# Reshaping a minibinder against 7,8-dihydroneopterin aldolase

Exposed loops pose an awkward chemical problem: their nonpolar side chains sit among charges and free backbone groups, so a binder has to cover the former without stranding the latter away from water. This site on 7,8-dihydroneopterin aldolase from Actinomycetota has just that mixture.

Target sequence: MAARQIIQGEPIVDTVFLRGIKVIARHGVLDLEKAIPQPFEIDLAVHGDFREAGQTDALDKAVDYSTLGSLAVEIATSRSFNLIEALAEAIAQVILSLSGVAEVEVTVRKMKAPVAFELDHAGVTMRRTLG

The starting binder has 94 residues and faces the site mainly with helices 3 and 4: GEEEEFIEYAEELAEDAFSLREMAKAVFEAAVKVFELNESEKELFRKDADTLVERNRRYANRKLTEKQRKHWLKALLHLGNLLRQYIEIKRAKQ

Computed backbone of the complex, before any changes:
Amino acid sequence: MAARQIIQGEPIVDTVFLRGIKVIARHGVLDLEKAIPQPFEIDLAVHGDFREAGQTDALDKAVDYSTLGSLAVEIATSRSFNLIEALAEAIAQVILSLSGVAEVEVTVRKMKAPVAFELDHAGVTMRRTLG
Amino acid sequence: GEEEEFIEYAEELAEDAFSLREMAKAVFEAAVKVFELNESEKELFRKDADTLVERNRRYANRKLTEKQRKHWLKALLHLGNLLRQYIEIKRAKQ
Repeated sequence: MAARQIIQGEPIVDTVFLRGIKVIARHGVLDLEKAIPQPFEIDLAVHGDFREAGQTDALDKAVDYSTLGSLAVEIATSRSFNLIEALAEAIAQVILSLSGVAEVEVTVRKMKAPVAFELDHAGVTMRRTLG
Repeated sequence: GEEEEFIEYAEELAEDAFSLREMAKAVFEAAVKVFELNESEKELFRKDADTLVERNRRYANRKLTEKQRKHWLKALLHLGNLLRQYIEIKRAKQ
């Protein structure tokens, strides 16, 4: 990929995404939250240059969203974190190790957060880049 | 069932609870009675309730507004429901 023109100094950034991955998992600082699985949701947005996959229709040039989702689900269900930030970080790091991934955005939503006010969920969104 | 009985009794006991700490005690008493908690189960709930109170010290000993009472009761009832699920699993294995 020797010469890709960057117009006005901005690189081309395409996105492969999953939204609303539902998992039942054990995350939180309370002992009961670690003992009893609770509902969480995960969104993934993976940024890169996907023009070759689009131009060639070649499966081996694509970032596979099924693989992205499977990795996120495996981390969320096989591990237990005190903080949703730590869960999001762990997911981000594994996804960044995949070929063709320049940046990942991970959102984790805790659907039943113990708080003093009415809300639909609490959550964190993290962006991480290949460094 | 047992979940509904717990909620109703906890709401009754919490009527006179004005702070988060008092509400936690009320919900604890309801759980003890309705779920017939043994000592290890009592300690489990008490530890998590104490953690919740400690992380929310601004509400621990102060009179809550009616909206705050409603939402803290909901959070404590949720914790009680987690305990109920835990007990169901643990006692089934005995």

All complexes here are modeled, and the binding outcomes are predicted from them rather than measured. Each variant is built on the best design so far, called the reference. Residues belong to the binder unless marked as the target's.

## Leu44→Ile/Asp48→Glu

With Leu44→Ile/Asp48→Glu, predicted association is strongly disfavored relative to the reference. On helix 3, Leu44 touches target Leu32, while Asp48 hydrogen-bonds to the backbone of target Asp31 and Leu32. The longer glutamate may overshoot that backbone, but the variant has no reliable pose to inspect.

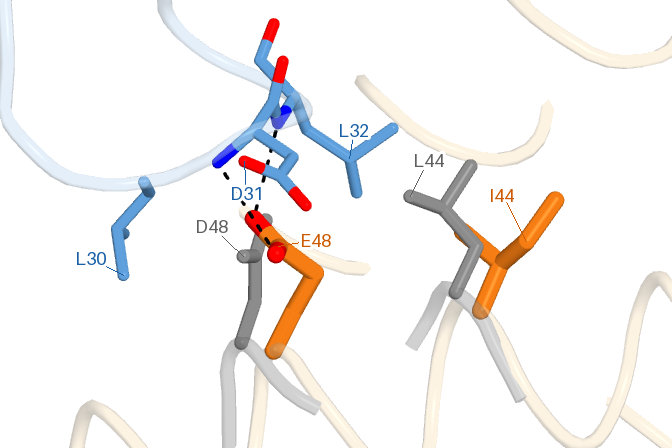
Asp48→Glu and Leu44→Ile, old side chains gray and new ones orange, beside target Leu30, Asp31 and Leu32 in blue. Only one of the repeated predictions is pictured each time, with dashes for its possible hydrogen bonds; the description keeps to bonds found in a majority of the models.

## Asp48→Arg/Tyr59→Phe/His78→Asp

The predicted effect of Asp48→Arg/Tyr59→Phe/His78→Asp is much weaker binding. No convincing complex forms. Arginine cannot accept hydrogen bonds as Asp48 can, and His78's bond to target Gln38 is also at risk. Loop residue 59, originally against target Ala116, loses only a hydroxyl.

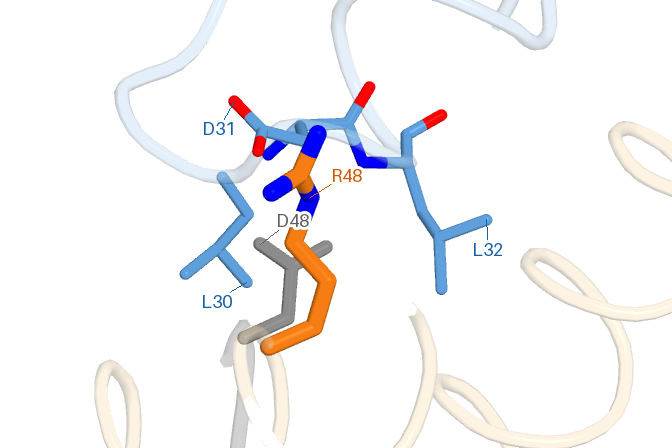
Asp48→Arg, overlaid on the reference pose, near target Leu30, Asp31 and Leu32.

## Asp48→Tyr/Leu82→Gly/Gln85→Phe

If Asp48→Tyr/Leu82→Gly/Gln85→Phe is made, the binder is expected to bind far worse. On helix 4, Leu82 covers target Leu32, Glu33, Ile36 and Gln38, and Gln85 meets target Ile36. Glycine removes the leucine's bulk and may loosen the helix, though any of these replacements could explain the uncertain docking.

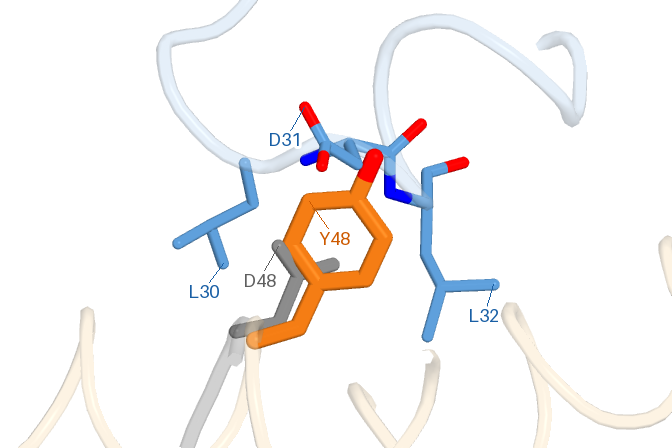
Asp48→Tyr, overlaid on the reference pose, beside target Leu30, Asp31 and Leu32.

## Lys47→Val/Asp48→Tyr

The Lys47→Val/Asp48→Tyr variant's modeled binding falls far short of the reference. Its placement is unresolved. Valine cannot keep Lys47's salt bridge to target Asp31, and tyrosine probably fits poorly where Asp48 meets the target backbone.

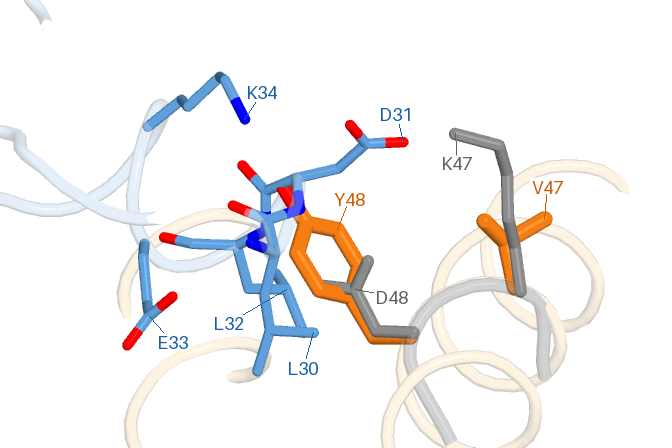
Asp48→Tyr and Lys47→Val, superimposed on the reference pose, along target Leu30 through Lys34.

## Leu82→Tyr/Tyr86→Ser

Leu82→Tyr/Tyr86→Ser leaves a much weaker predicted binder. Tyr86 normally lies over target Leu32, Ala35 and Ile36, next to Leu82. Serine would uncover that nonpolar patch, while a ring at 82 might crowd it, but no dependable pose confirms either idea.

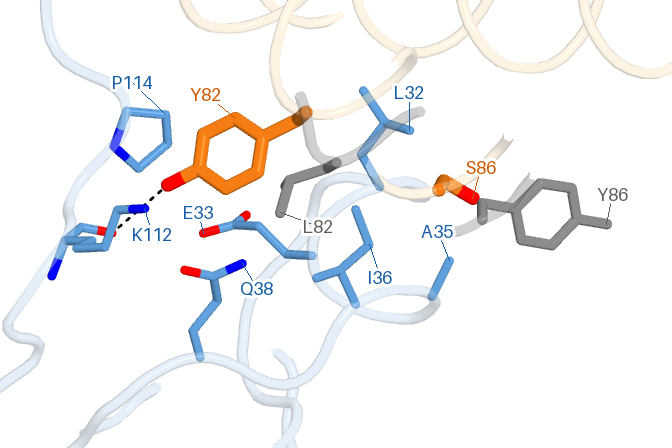
Leu82→Tyr and Tyr86→Ser around target Leu32, Ala35, Ile36 and Gln38.

## Gln68→Arg/Leu79→Ala/Gln85→Tyr

Gln68→Arg/Leu79→Ala/Gln85→Tyr is predicted to be a major setback. In the reference, Gln68 only grazes target Ala116, whereas Leu79 and Gln85 rest against target Leu32 and Ile36, respectively. Alanine may leave a cavity, one possible reason the binder finds no clear position.

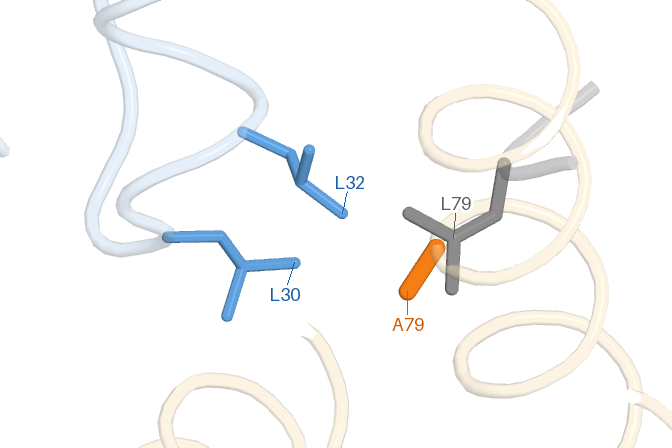
Leu79→Ala beside target Leu30 and Leu32.

## Asp48→Tyr/Gln85→Lys

For the binder carrying Asp48→Tyr/Gln85→Lys, computed association is heavily disfavored. The complex is again poorly defined. The backbone-binding carboxylate is gone, and lysine adds a charge at a position facing the target's nonpolar Ile36. Either could contribute.

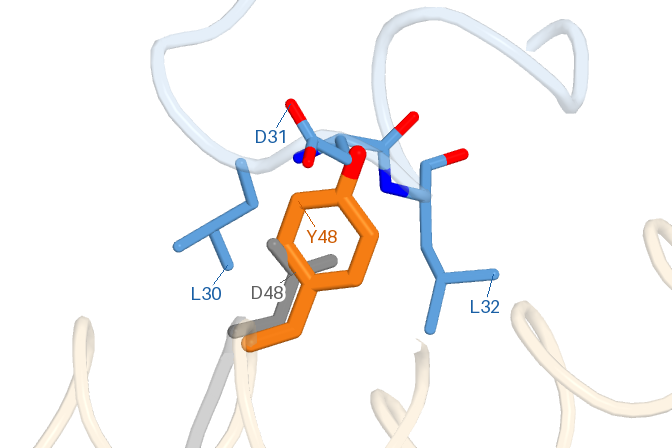
Asp48→Tyr, placed on the reference pose, facing target Leu30, Asp31 and Leu32.

## Asp48→His/Trp72→Val/His78→Gln

The expected effect of Asp48→His/Trp72→Val/His78→Gln is far weaker binding. No trustworthy pose emerges, perhaps because both target segments are affected: Asp48 holds one by its backbone, and Trp72 covers target Val115 and Ala116 in the other.

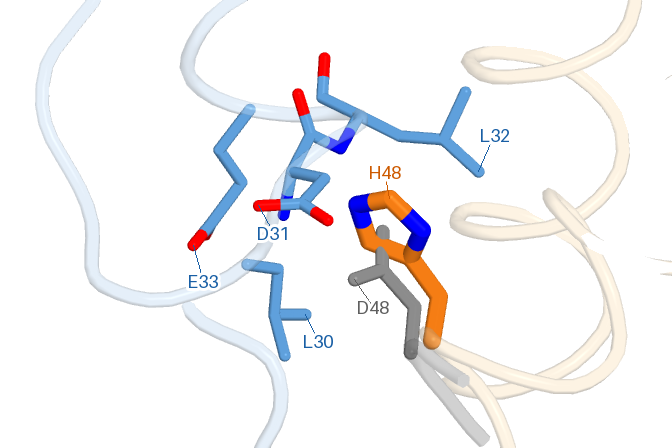
Asp48→His, overlaid on the reference pose, near target Leu30 through Glu33.

## Leu44→Tyr/Lys47→Glu/Tyr59→Thr/Leu82→Phe

With Leu44→Tyr/Lys47→Glu/Tyr59→Thr/Leu82→Phe, the binder is predicted to bind much worse. Glutamate would repel target Asp31, larger rings could crowd target Leu32, and threonine may not reach target Ala116. Without a credible complex, these remain guesses.

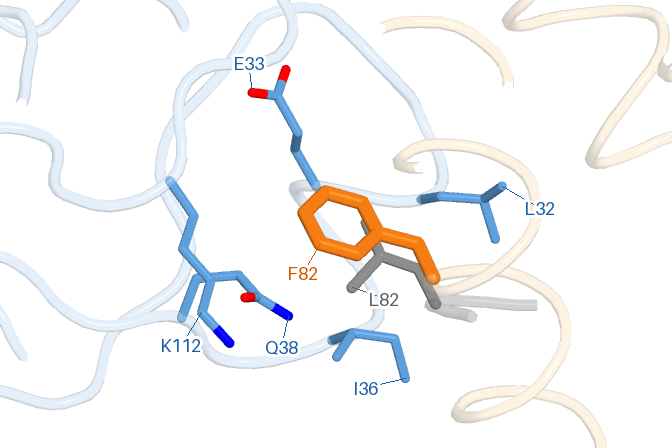
Leu82→Phe among target Leu32, Glu33, Ile36 and Gln38.

## Tyr59→Arg/Leu83→Ile

The Tyr59→Arg/Leu83→Ile variant underperforms the reference in predicted binding. Ile83 still touches target Leu32, but Arg59 gives up the tyrosine's contact with target Ala116 and finds no lasting substitute. Added packing of Lys47 against target Asp31 and a hydrogen bond from His71 to the backbone of target Ala116 apparently do not compensate.

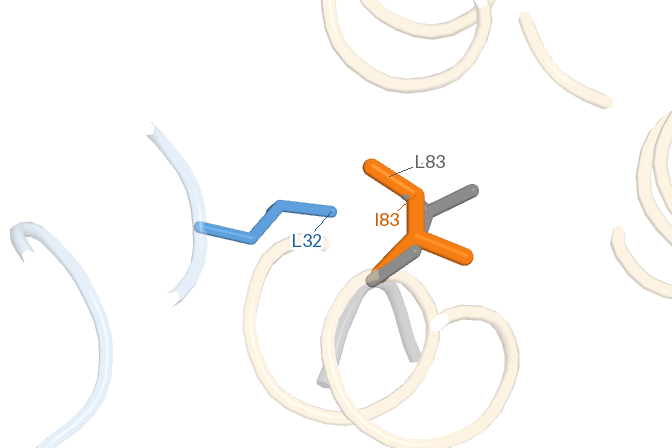
Leu83→Ile next to target Leu32.

## Leu82→Val/Gln85→Ala

Leu82→Val/Gln85→Ala makes for a far weaker predicted binder. Both side chains originally contact target Ile36, and both become shorter. Docking turns uncertain, suggesting that nonpolar character is insufficient here without reach.

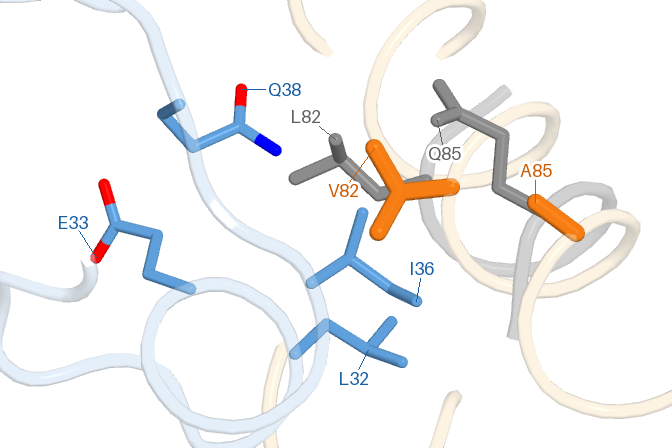
Leu82→Val and Gln85→Ala facing target Leu32, Glu33, Ile36 and Gln38.

## Asp48→Leu/Thr51→Val/Gln68→Leu

Asp48→Leu/Thr51→Val/Gln68→Leu is expected to be a large step backward. Asp48 and Thr51 both touch target Leu30, so greasier residues might seem suitable, and leucine would relieve the like-charge pairing with target Asp31. But its side chain cannot hydrogen-bond, which may be why no settled pose appears.

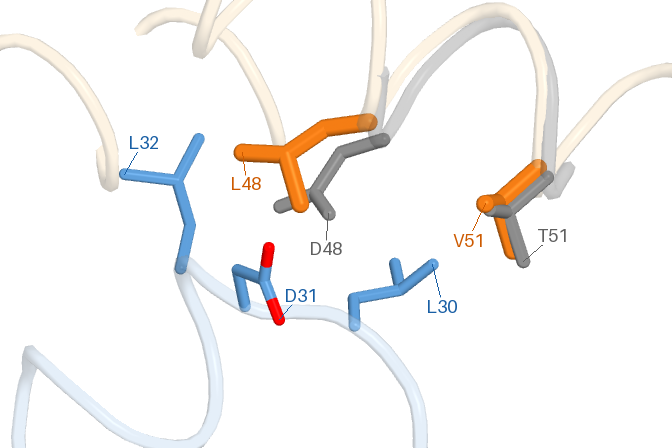
Asp48→Leu and Thr51→Val, overlaid on the reference pose, by target Leu30, Asp31 and Leu32.

## Leu37→Met/Phe45→Trp/His71→Asn/Leu77→Ile

With Leu37→Met/Phe45→Trp/His71→Asn/Leu77→Ile, predicted association is favored, and this variant becomes the reference. On helix 4, His71 lies against target Ala116, Phe117 and Glu118. Asn71 drops the last of these but hydrogen-bonds to the backbone of target Ala116, a natural job for a small amide. Leu44 also gains contact with target Asp31.

Positions 37, 45 and 77 have no persistent target contact before or after. They could adjust the binder's own packing, so Asn71 cannot take sole credit.

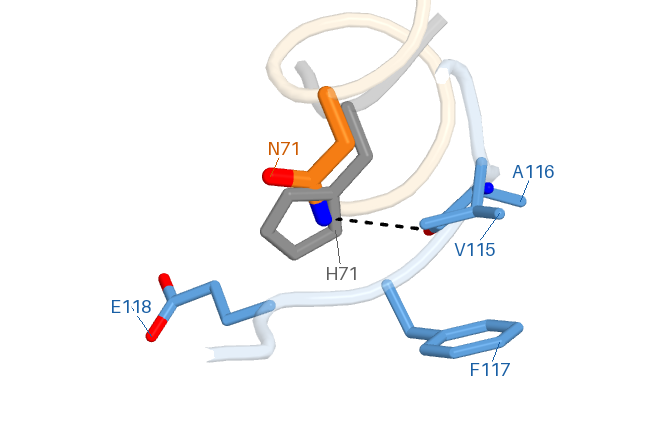
His71→Asn beside target Val115 through Glu118.

## Lys47→Leu/Asp48→Asn/Leu79→Ile/Leu83→Ile

The predicted result of Lys47→Leu/Asp48→Asn/Leu79→Ile/Leu83→Ile is much weaker binding. Leucine cannot form the salt bridge to target Asp31, and neutral asparagine may hold the target backbone less firmly than aspartate. Both isoleucines change the shape offered to target Leu32. The pose is too uncertain to separate these effects.

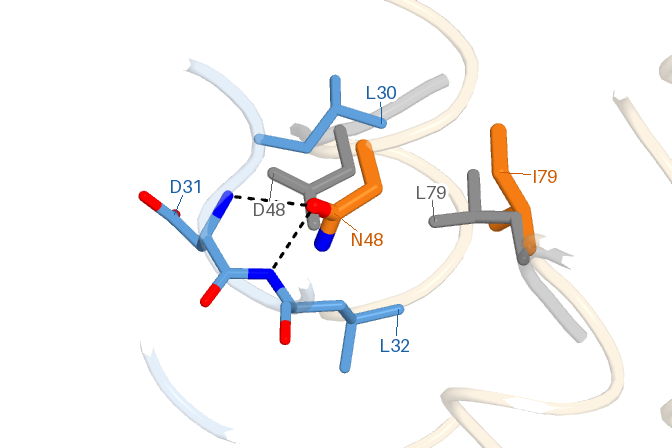
Asp48→Asn and Leu79→Ile near target Leu30, Asp31 and Leu32.

## Leu44→Val/Leu52→Phe/His78→Tyr

If Leu44→Val/Leu52→Phe/His78→Tyr is made, the binder is expected to bind better, and all three replacements carry forward. Tyr78 keeps histidine's hydrogen bond to target Gln38 and contact with target Lys112, while extending over target Ala113 and Pro114. Phe52 stays on that proline, and Val44 retains target Leu32 but releases target Asp31.

Aromatic rings pack well against proline, a plausible source of the gain. Elsewhere, Ala75 picks up target Val115 and Leu79 target Pro114, while Tyr59, Asn71 and Trp72 lose target Ala116, Phe117 and Val115, respectively.

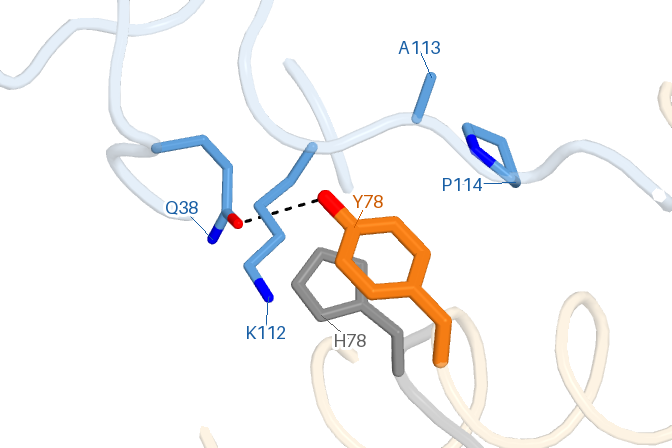
His78→Tyr with target Gln38, Lys112, Ala113 and Pro114.

## Met23→Leu/Leu79→Ile

The Met23→Leu/Leu79→Ile variant outperforms the reference in modeled binding and takes its place. Position 23, on helix 2, makes no sustained target contact. Leu79 by now touches target Leu30 and Pro114, as does Ile79, so the contacts do not explain the gain. Leu79→Ile also appears in an earlier, strongly disfavored combination, a reminder that a poor result does not condemn every replacement in it.

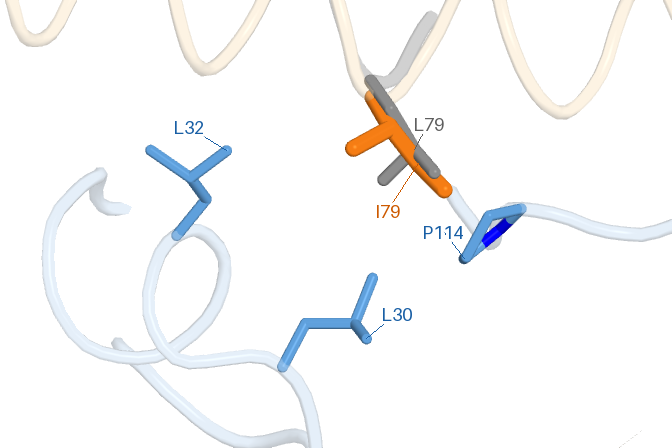
Leu79→Ile among target Leu30, Leu32 and Pro114.

## Trp72→Phe/Ile87→Val

Trp72→Phe/Ile87→Val leaves a weaker predicted binder. Either ring at 72 contacts target Ala116, and position 87 stays off the interface. The smaller ring may bury less surface, but the contacts show no clear cause.

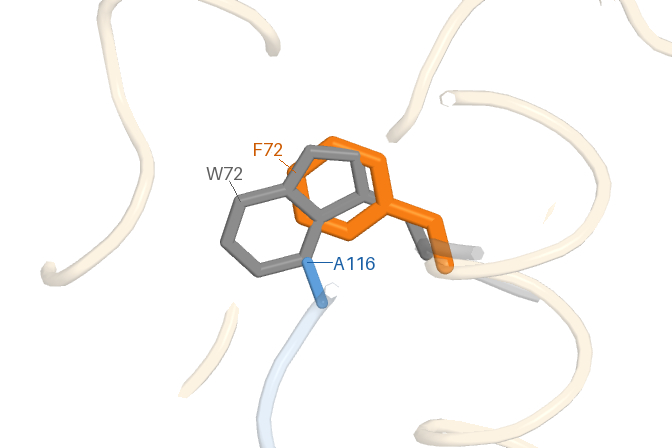
Trp72→Phe against target Ala116.

## Glu43→Ala/Trp72→Phe/Leu83→Met

Glu43→Ala/Trp72→Phe/Leu83→Met is predicted to be a setback. Phe72 keeps target Ala116, Met83 keeps target Leu32, and position 43 engages nothing consistently on the target. Asn71 even regains target Phe117. A second decline with Phe72 suggests that tryptophan's size matters, although neither variant isolates it.

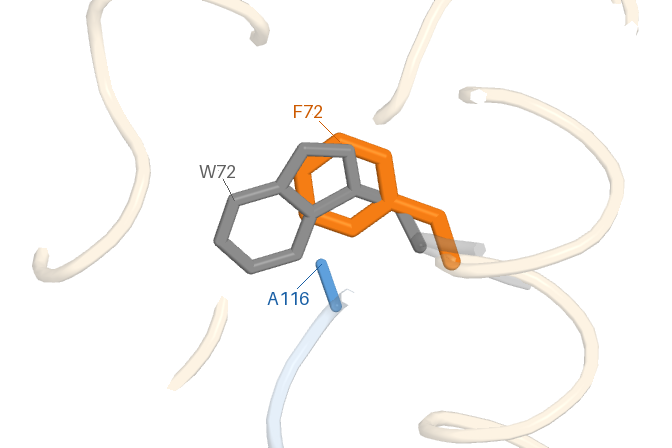
Trp72→Phe beside target Ala116.

## Thr51→Trp/Asn71→Arg/Trp72→Asn/Ala75→Ser

For the binder carrying Thr51→Trp/Asn71→Arg/Trp72→Asn/Ala75→Ser, predicted association is strongly disfavored. Yet new backbone hydrogen bonds appear: Arg71 to target Ala113, Val115 and Phe117, Asn72 to target Ala116, and Ser75 to target Val115. Trp51 also spreads from target Leu30 onto target Val29.

In exchange, the Trp72 ring is gone, Arg55 leaves target Val29, and Tyr78 loses its bond to target Gln38 and contact with target Ala113. The new polar groups may not repay those losses and the cost of shedding water.

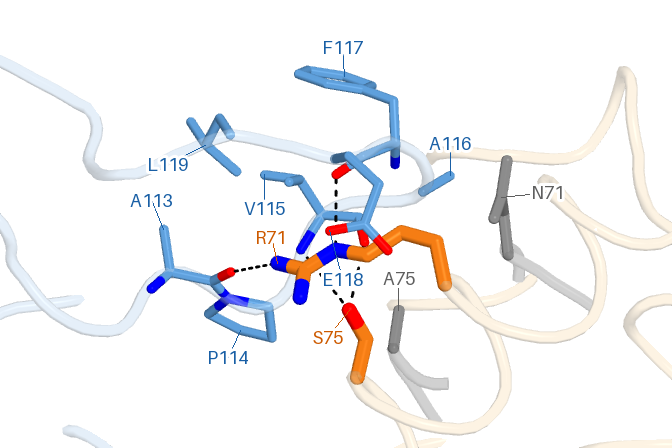
Asn71→Arg and Ala75→Ser along target Ala113 through Leu119.

## The final design and what this target wants

The best design combines Met23→Leu/Leu37→Met/Leu44→Val/Phe45→Trp/Leu52→Phe/His71→Asn/Leu77→Ile/His78→Tyr/Leu79→Ile. Its interface is confidently modeled, and its predicted binding is far better than the starting binder's.

Final sequence: GEEEEFIEYAEELAEDAFSLRELAKAVFEAAVKVFEMNESEKEVWRKDADTFVERNRRYANRKLTEKQRKNWLKALIYIGNLLRQYIEIKRAKQ

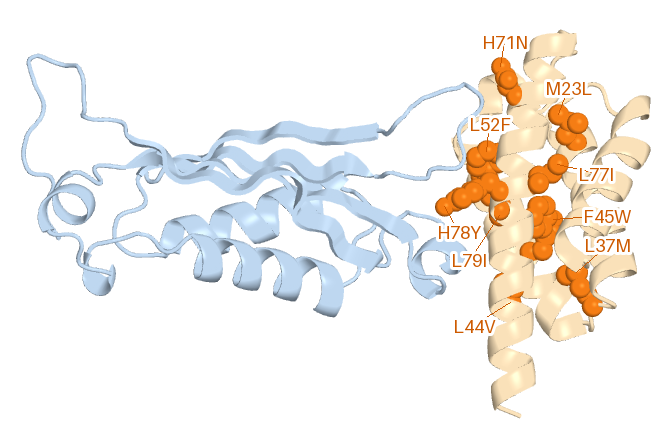
The final complex, with the target pale blue, the binder pale orange and side chains that differ from the start as orange spheres.

The predictions favor a nonpolar enclosure for target Leu32, built from Val44, Leu82, Leu83 and Tyr86, with Leu82, Gln85 and Tyr86 also covering target Ile36. Beside it, they favor Asp48 on the target backbone and Lys47 paired with target Asp31. Every variant replacing Asp48 fares far worse, though always with other replacements present.

Around target Pro114, the preferred arrangement has aromatics at 52 and 78, a small Ala75 and a branched Ile79, with Tyr78 also bonding to target Gln38. Farther along, the Asn71 amide and the large Trp72 ring meet target Ala116, and Lys74 forms a salt bridge with target Glu118.

The predictions argue against disturbing the Lys47 and Asp48 pair, shortening the side chains over target Leu32 and Ile36, or trading aromatic packing for extra hydrogen bonds.